The target is an anti-sigma factor antagonist from an Acidobacteriota bacterium, possibly a single domain of the full protein. Its site combines helices and neighboring loops, with a hydrophobic patch bordered by polar and charged residues.

Target sequence: MMQIEVIEDESQHVVIVGLSGRMDSSNSRAFEEKMVNLIQAGKTRMVVDCAQLQYISSAGLRVFLMAAKQLTMAKGKLILASLNDDVRQVFNLTGFSSIFQICDSREEAIRNHGD

The starting design is a 94-residue minibinder: MDKKLEKLEKEVDKVADEMFDIVRNGGKGSEEEYKRIKRKFERVKRKVKKRLEKEKDEDEKELVILLLRNLVLAYLRFERAYRRFLRRRGRRNR

Here is the predicted structure of the unmutated complex.
């Protein structure tokens, strides 16, 4: 089961998207839809908090890639936080670590949206 | 993303999930199950490689490379479990 939590930090002008559980093809569209809607609403300083993310499929990885490209076009940035070892290994071996800034914590990711 | 690439993504994710599941269950499965999963992996890998060879759109090529890398990662974990299974069947304590 996959859960998505959205927190808007108005003081930092950052939107935090928290992911919990296993992301697969059956639920990655919900993640995609949330990301697209936020980006289209002008939320261009984003953190995806993966602290509770246990597994990610190719469909889920594709959503991250789409979101990064859309945010680049909108002159925004996507920072990832709190990847566990298994998910981090997936990101390292698929080449995502060269695409995304990855932080150890949500708080660090928020700070790195600074100048 | 075209419909053929979407179908291929689903095939990759399905076989990757099967490989992950048998590894997560401590490698418990029948030899027939391991052989079936391995044959499915080889078929899907060939499809991904063929798509990569002919894909000219750089954004789509990036997606195909991601599919291949994820598939290979899942297989490396699966192959270790399969080798352990074969060792237990064909050999006694070492």
């Amino acid at each position: 089961m996959m859960q998505i939590e959205v927190i808007e930090d108005e003081s930092q002008h950052v939107v935090i998207v928290g992911l919990s559980g296993r992301m697969d093809s059956s639920n990655s569209r919900a993640f995609e839809e949330k990301m697209v809607n936020l980006i289209q609403a002008g939320k261009t300083r984003m953190v995806v908090d993966c602290a509770q993310l246990q597994y990610i499929s190719s469909a889920g990885l594709r959503v991250f890639l789409m979101a990064a490209k859309q945010l680049t076009m909108a002159k925004g940035k996507l920072i990832l936080a709190s990847l566990n070892d298994d998910v981090r290994q997936v990101f390292n071996l698929t080449g995502f670590s060269s695409i995304f800034q990855i932080c150890d914590s949500r708080e660090e990711a928020i700070r790195n949206h600074g100048d | 993303m075209d419909k053929k690439l979407e179908k291929l993504e689903k095939e990759v994710d399905k076989v990757a999930d099967e490989m992950f599941d048998i590894v997560r269950n401590g490698g418990k499965g029948s030899e027939e199950e391991y052989k079936r999963i391995k044959r499915k992996f080889e078929r899907v890998k060939r499809k991904v490689k063929k798509r990569l060879e002919k894909e000219k759109d750089e954004d789509e090529k990036e997606l195909v490379i991601l599919l291949l890398r994820n598939l290979v990662l899942a297989y490396l974990r699966f192959e270790r479990a399969y080798r352990r299974f074969l060792r237990r069947r064909g050999r006694r304590n070492r």

The binder's first helix lies against target R22, Y55 and S57 through A59, while its third covers target L61, L65, V90 and L93. All structures and binding effects here are computed estimates, untested by experiment. Each mutant is built from, and compared with, the best design so far, called the working design.

What should we expect from E to Q at position 9, E to R at 62, L to M at 66 and N to S at 70? Binding is predicted to weaken. The original glutamates pair with target R62 and K69, the leucine rests on L61 and F96, and the asparagine hydrogen-bonds to S58. The mutant cannot be placed reliably, and no single mutation can be blamed.

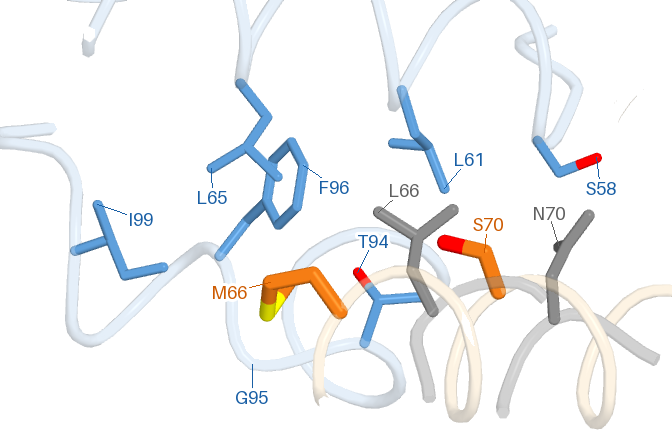
L to M at position 66 and N to S at 70, with old side chains gray, new ones orange, and target residues, including S58, L61 and F96, blue. These views use one predicted model apiece and draw its polar contacts as dashes; the text goes by what most predictions agree on, which may be fewer bonds.

Does L to W at position 63 improve affinity? No, predicted affinity falls. The leucine sits against target R62. Tryptophan may be hard to accommodate in these surroundings, but there is no trustworthy bound structure to check.

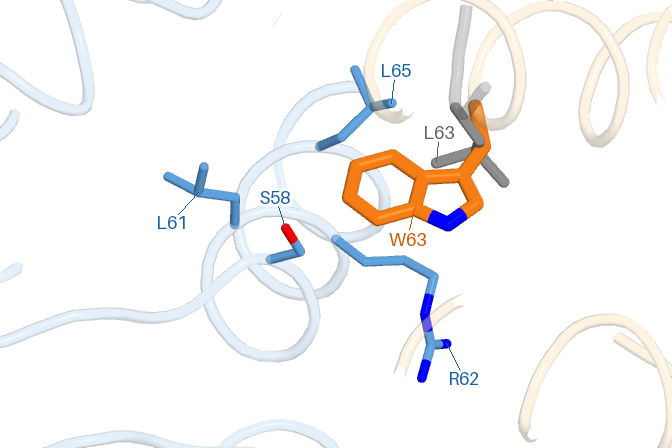
L to W at position 63, with target S58, L61, R62 and L65.

Is it true that R to M at position 77 favors binding? False; it is expected to disfavor it. The arginine hydrogen-bonds to target Q89, a role methionine cannot fill. That is a plausible cause, although the mutant's placement is uncertain.

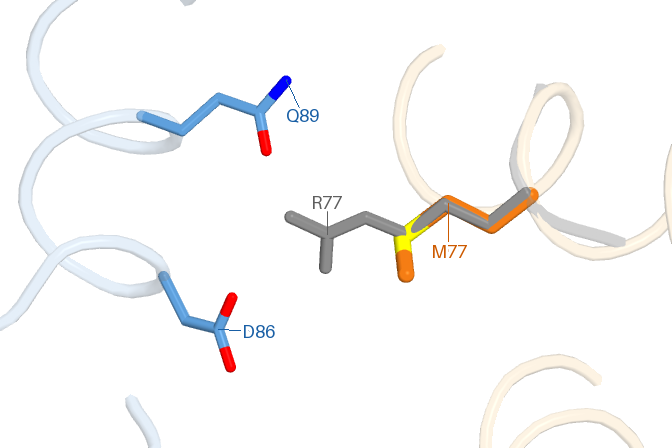
R to M at position 77, laid onto the earlier design's pose, with target D86 and Q89.

Is binding unchanged by E to L at position 9, F to V at 20, D to Q at 59 and L to W at 63? No, modeled binding goes down. The mutant gives up acids that pair with target R62 and K69, and a ring that meets R22 and Y55. It also includes the tryptophan that fares poorly alone. Its new contacts are unresolved.

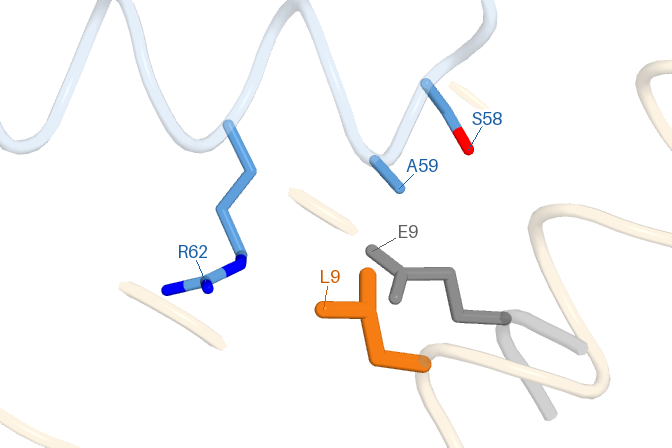
E to L at position 9, with target S58, A59 and R62.

What is the likely effect of D to N at position 13? Weaker binding is predicted. The aspartate hydrogen-bonds to target S57 and S58 and to the backbone of S58 and A59. Backbone NH groups at the start of a helix welcome a negative charge, so neutral asparagine may be a poorer partner, though its contacts are unclear.

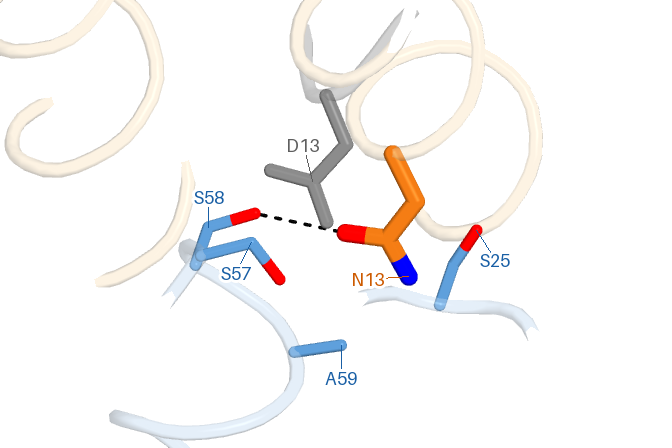
D to N at position 13, with target S25, S57, S58 and A59.

Does affinity rise with E to G at position 6, D to H at 17, D to T at 59 and L to Y at 73? No, computed affinity is poorer. The aspartates pair with target R22 and K69, and the leucine nestles against Q89, V90 and L93. Disturbing these contacts could hurt, as could glycine loosening the helix, but no dependable complex emerges.

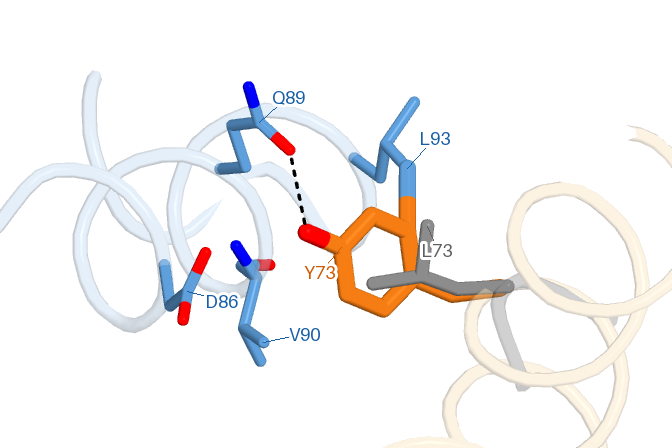
L to Y at position 73, with target Q89, V90 and L93.

Would E to K at position 62 favor binding? No, it is predicted to work against it. The glutamate touches target L65 and forms a salt bridge with K69. Reversing the charge probably turns attraction into repulsion, though where the lysine settles is unknown.

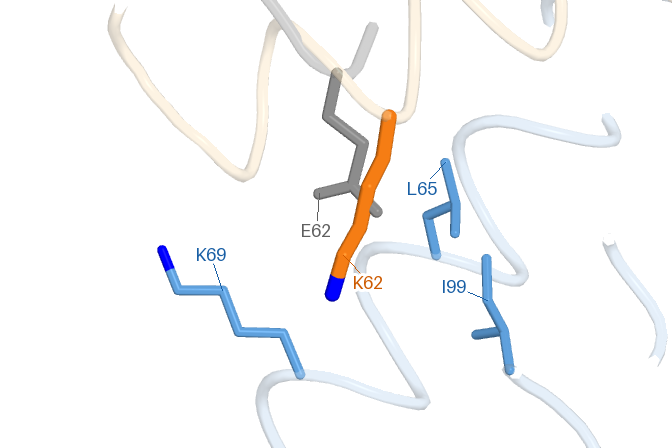
E to K at position 62, with target L65, K69 and I99.

Does F to Y at position 20 leave binding unchanged? No, predicted binding goes up. Both rings lie against target R22 and Y55, so the contacts do not explain the gain. An added hydroxyl may suit this partly polar edge. The mutant becomes the working design.

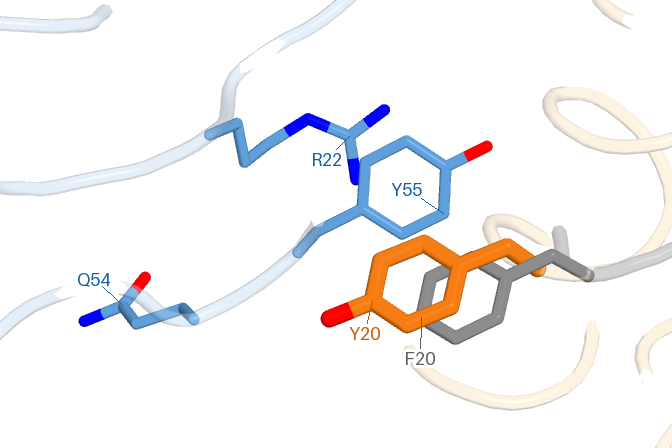
F to Y at position 20, with target R22, Q54 and Y55.

How does L to W at position 63 fare alongside binder Y20? Binding is expected to suffer. Tryptophan keeps leucine's contact with target R62 and adds S58 and L61. However, binder E62 loses target L65 and binder L66 loses target L61, suggesting that the ring gains ground at its neighbors' expense.

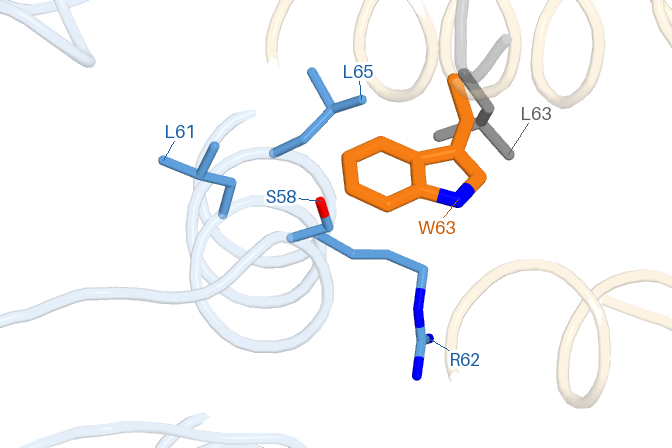
L to W at position 63, with target S58, L61, R62 and L65.

Does R to Y at position 77 give better affinity? No, predicted affinity is far poorer. Here the arginine hydrogen-bonds to target Q89 and the backbone of D86. The mutant has no reliable placement, but tyrosine, like methionine, lacks the positive charge that presumably suits this spot.

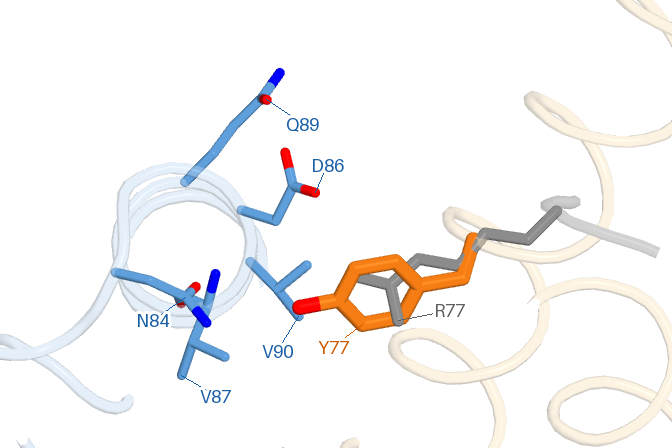
R to Y at position 77, with target D86, Q89 and V90.

Is it true that A to R at position 74 favors binding? True, and the predicted gain is large. Alanine makes no lasting contact, whereas arginine reaches target Y55 and hydrogen-bonds to the backbone of I56, apparently bridging a gap. Binder D13 and D17 also gain contacts with target S25 and Y55 respectively, though binder R69 loses its hydrogen bond to the backbone of target T94. The mutation joins the working design.

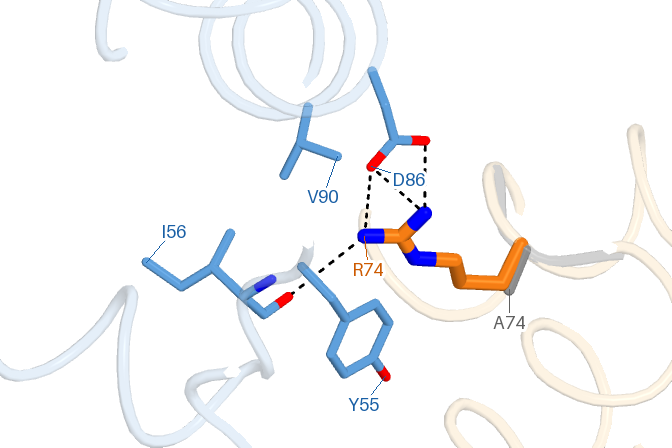
A to R at position 74, with target Y55, I56 and D86.

Does binding hold steady with Y to R at position 20, L to F at 73, R to V at 74 and R to K at 77? No, modeled binding drops sharply. The new arginine still meets target Y55, phenylalanine covers V90 and L93, and lysine keeps a salt bridge to D86 without the bond to Q89. Valine loses both Y55 and I56, making it a suspect, although its effect is not isolated.

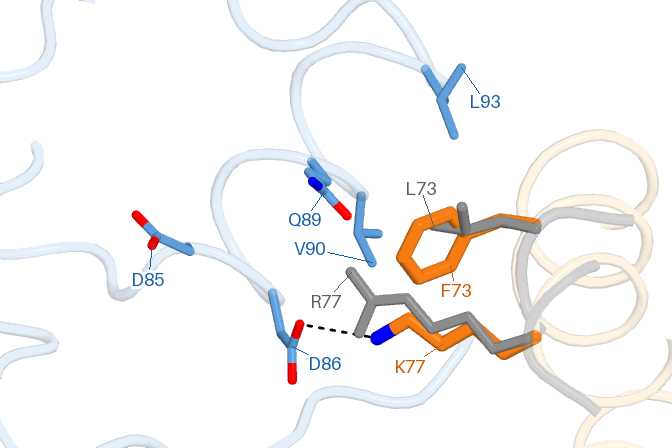
L to F at position 73 and R to K at 77, with target D86, Q89, V90 and L93.

What should we expect from E to Q at position 9, L to W at 63, N to F at 70 and L to R at 76? Binding is predicted to improve. Phenylalanine trades a hydrogen bond to target S58 for packing across S57, S58, V90 and L93, while tryptophan spans S58, R62 and L65. The salt bridge to target R62 passes from binder position 9 to E60, the one to target K69 is lost, and position 76 stays off the interface.

Tryptophan alone is unfavorable in earlier designs, so its new neighbors may accommodate it or outweigh its cost. All four mutations carry forward.

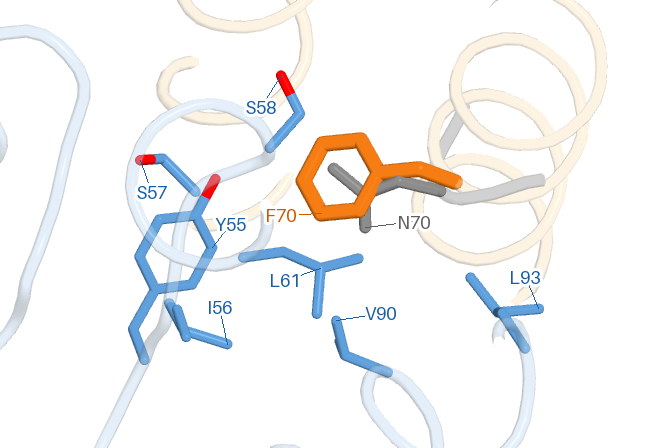
N to F at position 70, with target S57, S58, V90 and L93.

Is affinity better with E to R at position 6, Y to F at 20, F to H at 70 and R to M at 74? No, computed affinity is much poorer. Histidine bonds to the backbone of target I56 but leaves V90 and L93. Methionine keeps Y55 but loses arginine's bond to I56 and the salt bridge it now makes with D86. These losses may compound the reversal of the helpful mutation at 20, while position 6 makes no steady contact either way.

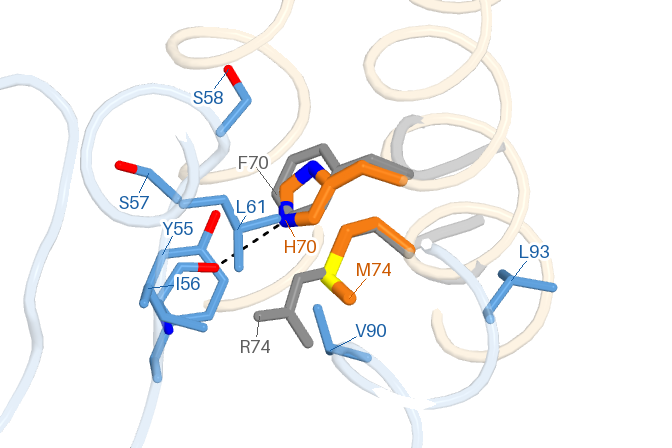
F to H at position 70 and R to M at 74, with target Y55, I56, V90 and L93.

Would F to Y at position 70 favor binding? No, predicted binding is about the same. Tyrosine retains the ring's packing and adds hydrogen bonds to target Y55 and the backbone of I56. These may only repay the cost of taking a hydroxyl out of water. Phenylalanine stays.

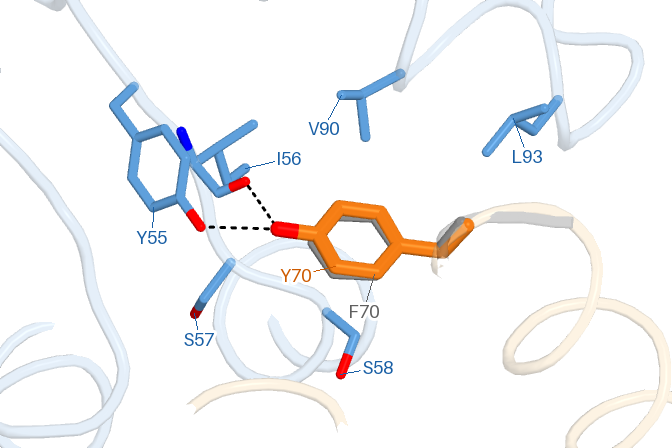
F to Y at position 70, with target Y55, I56, V90 and L93.

Is binding unchanged by M to D at position 1, D to Q at 21, L to T at 66 and R to L at 74? No, it is expected to go down. Position 1 loses target R62, position 21 loses its salt bridge to R22, and threonine keeps T94 but not L61 or L93. Leucine at 74 merely grazes target Y55. Any of these could contribute.

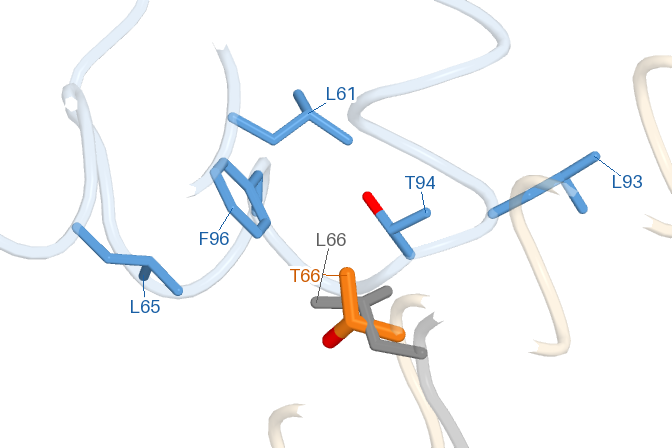
L to T at position 66, with target L61, L93 and T94.

What is the likely effect of E to W at position 60? Modeled binding is comparable to the working design's. A salt bridge with target R62 gives way to ring packing against the same arginine, apparently an even trade. Glutamate stays.

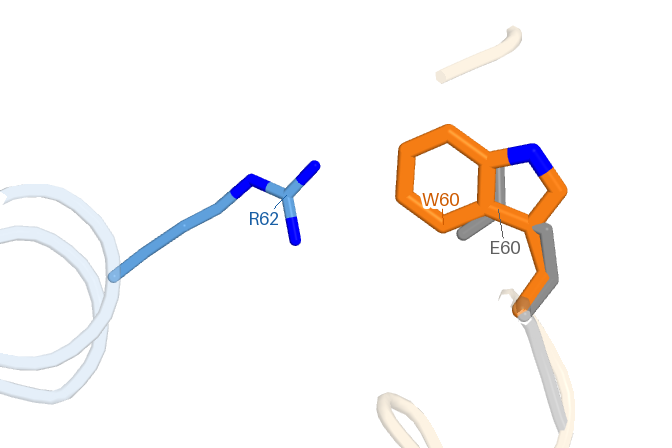
E to W at position 60, with target R62.

Does W to F at position 63 improve affinity? No, predicted affinity declines. The smaller ring keeps target R62 but loses S58 and L65, and binder L66 loses target L93. In this design, tryptophan's breadth seems useful.

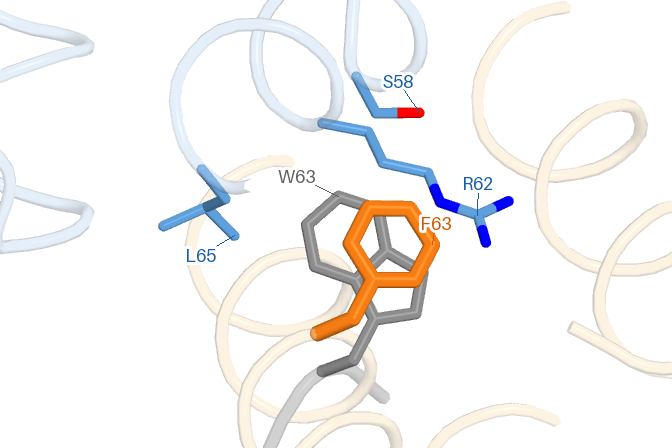
W to F at position 63, with target S58, R62 and L65.

The best design overall carries the new residues Q9, Y20, W63, F70, R74 and R76, and is predicted to bind far better than the start, with a confidently modeled interface.

Final sequence: MDKKLEKLQKEVDKVADEMYDIVRNGGKGSEEEYKRIKRKFERVKRKVKKRLEKEKDEDEKEWVILLLRFLVLRYRRFERAYRRFLRRRGRRNR

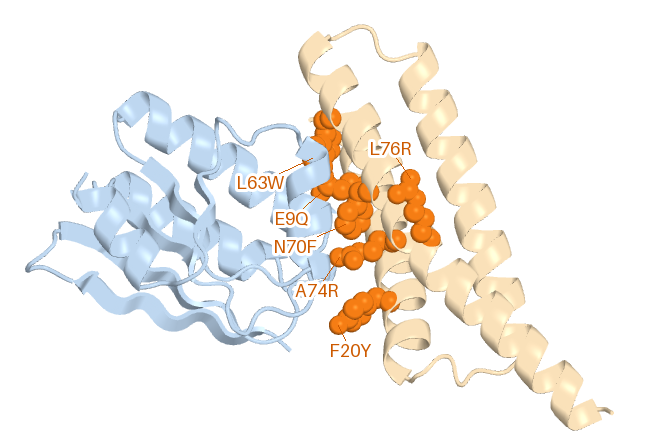
The whole final complex, with the target pale blue, the binder pale orange, and side chains that differ from the start as orange spheres.

For this target, the predictions favor a hydrophobic center held by polar anchors. On the binder's third helix, L66, L73 and phenylalanine or tyrosine at 70 cover target L61, V90 and L93. Arginine at 74, the clearest single gain, reaches target Y55, I56 and D86, and arginine at 77 also pairs with D86. On the first helix, they favor aspartate at 13 against the backbone of target S58 and A59, and tyrosine at 20 beside Y55.

Position 60 accepts glutamate or tryptophan, while tryptophan at 63 seems to depend on its surroundings. The predictions argue against neutralizing binder D13 or R77, placing a positive charge opposite target K69, and, on the evidence of combined mutations, swapping binder R74 for a hydrophobic side chain.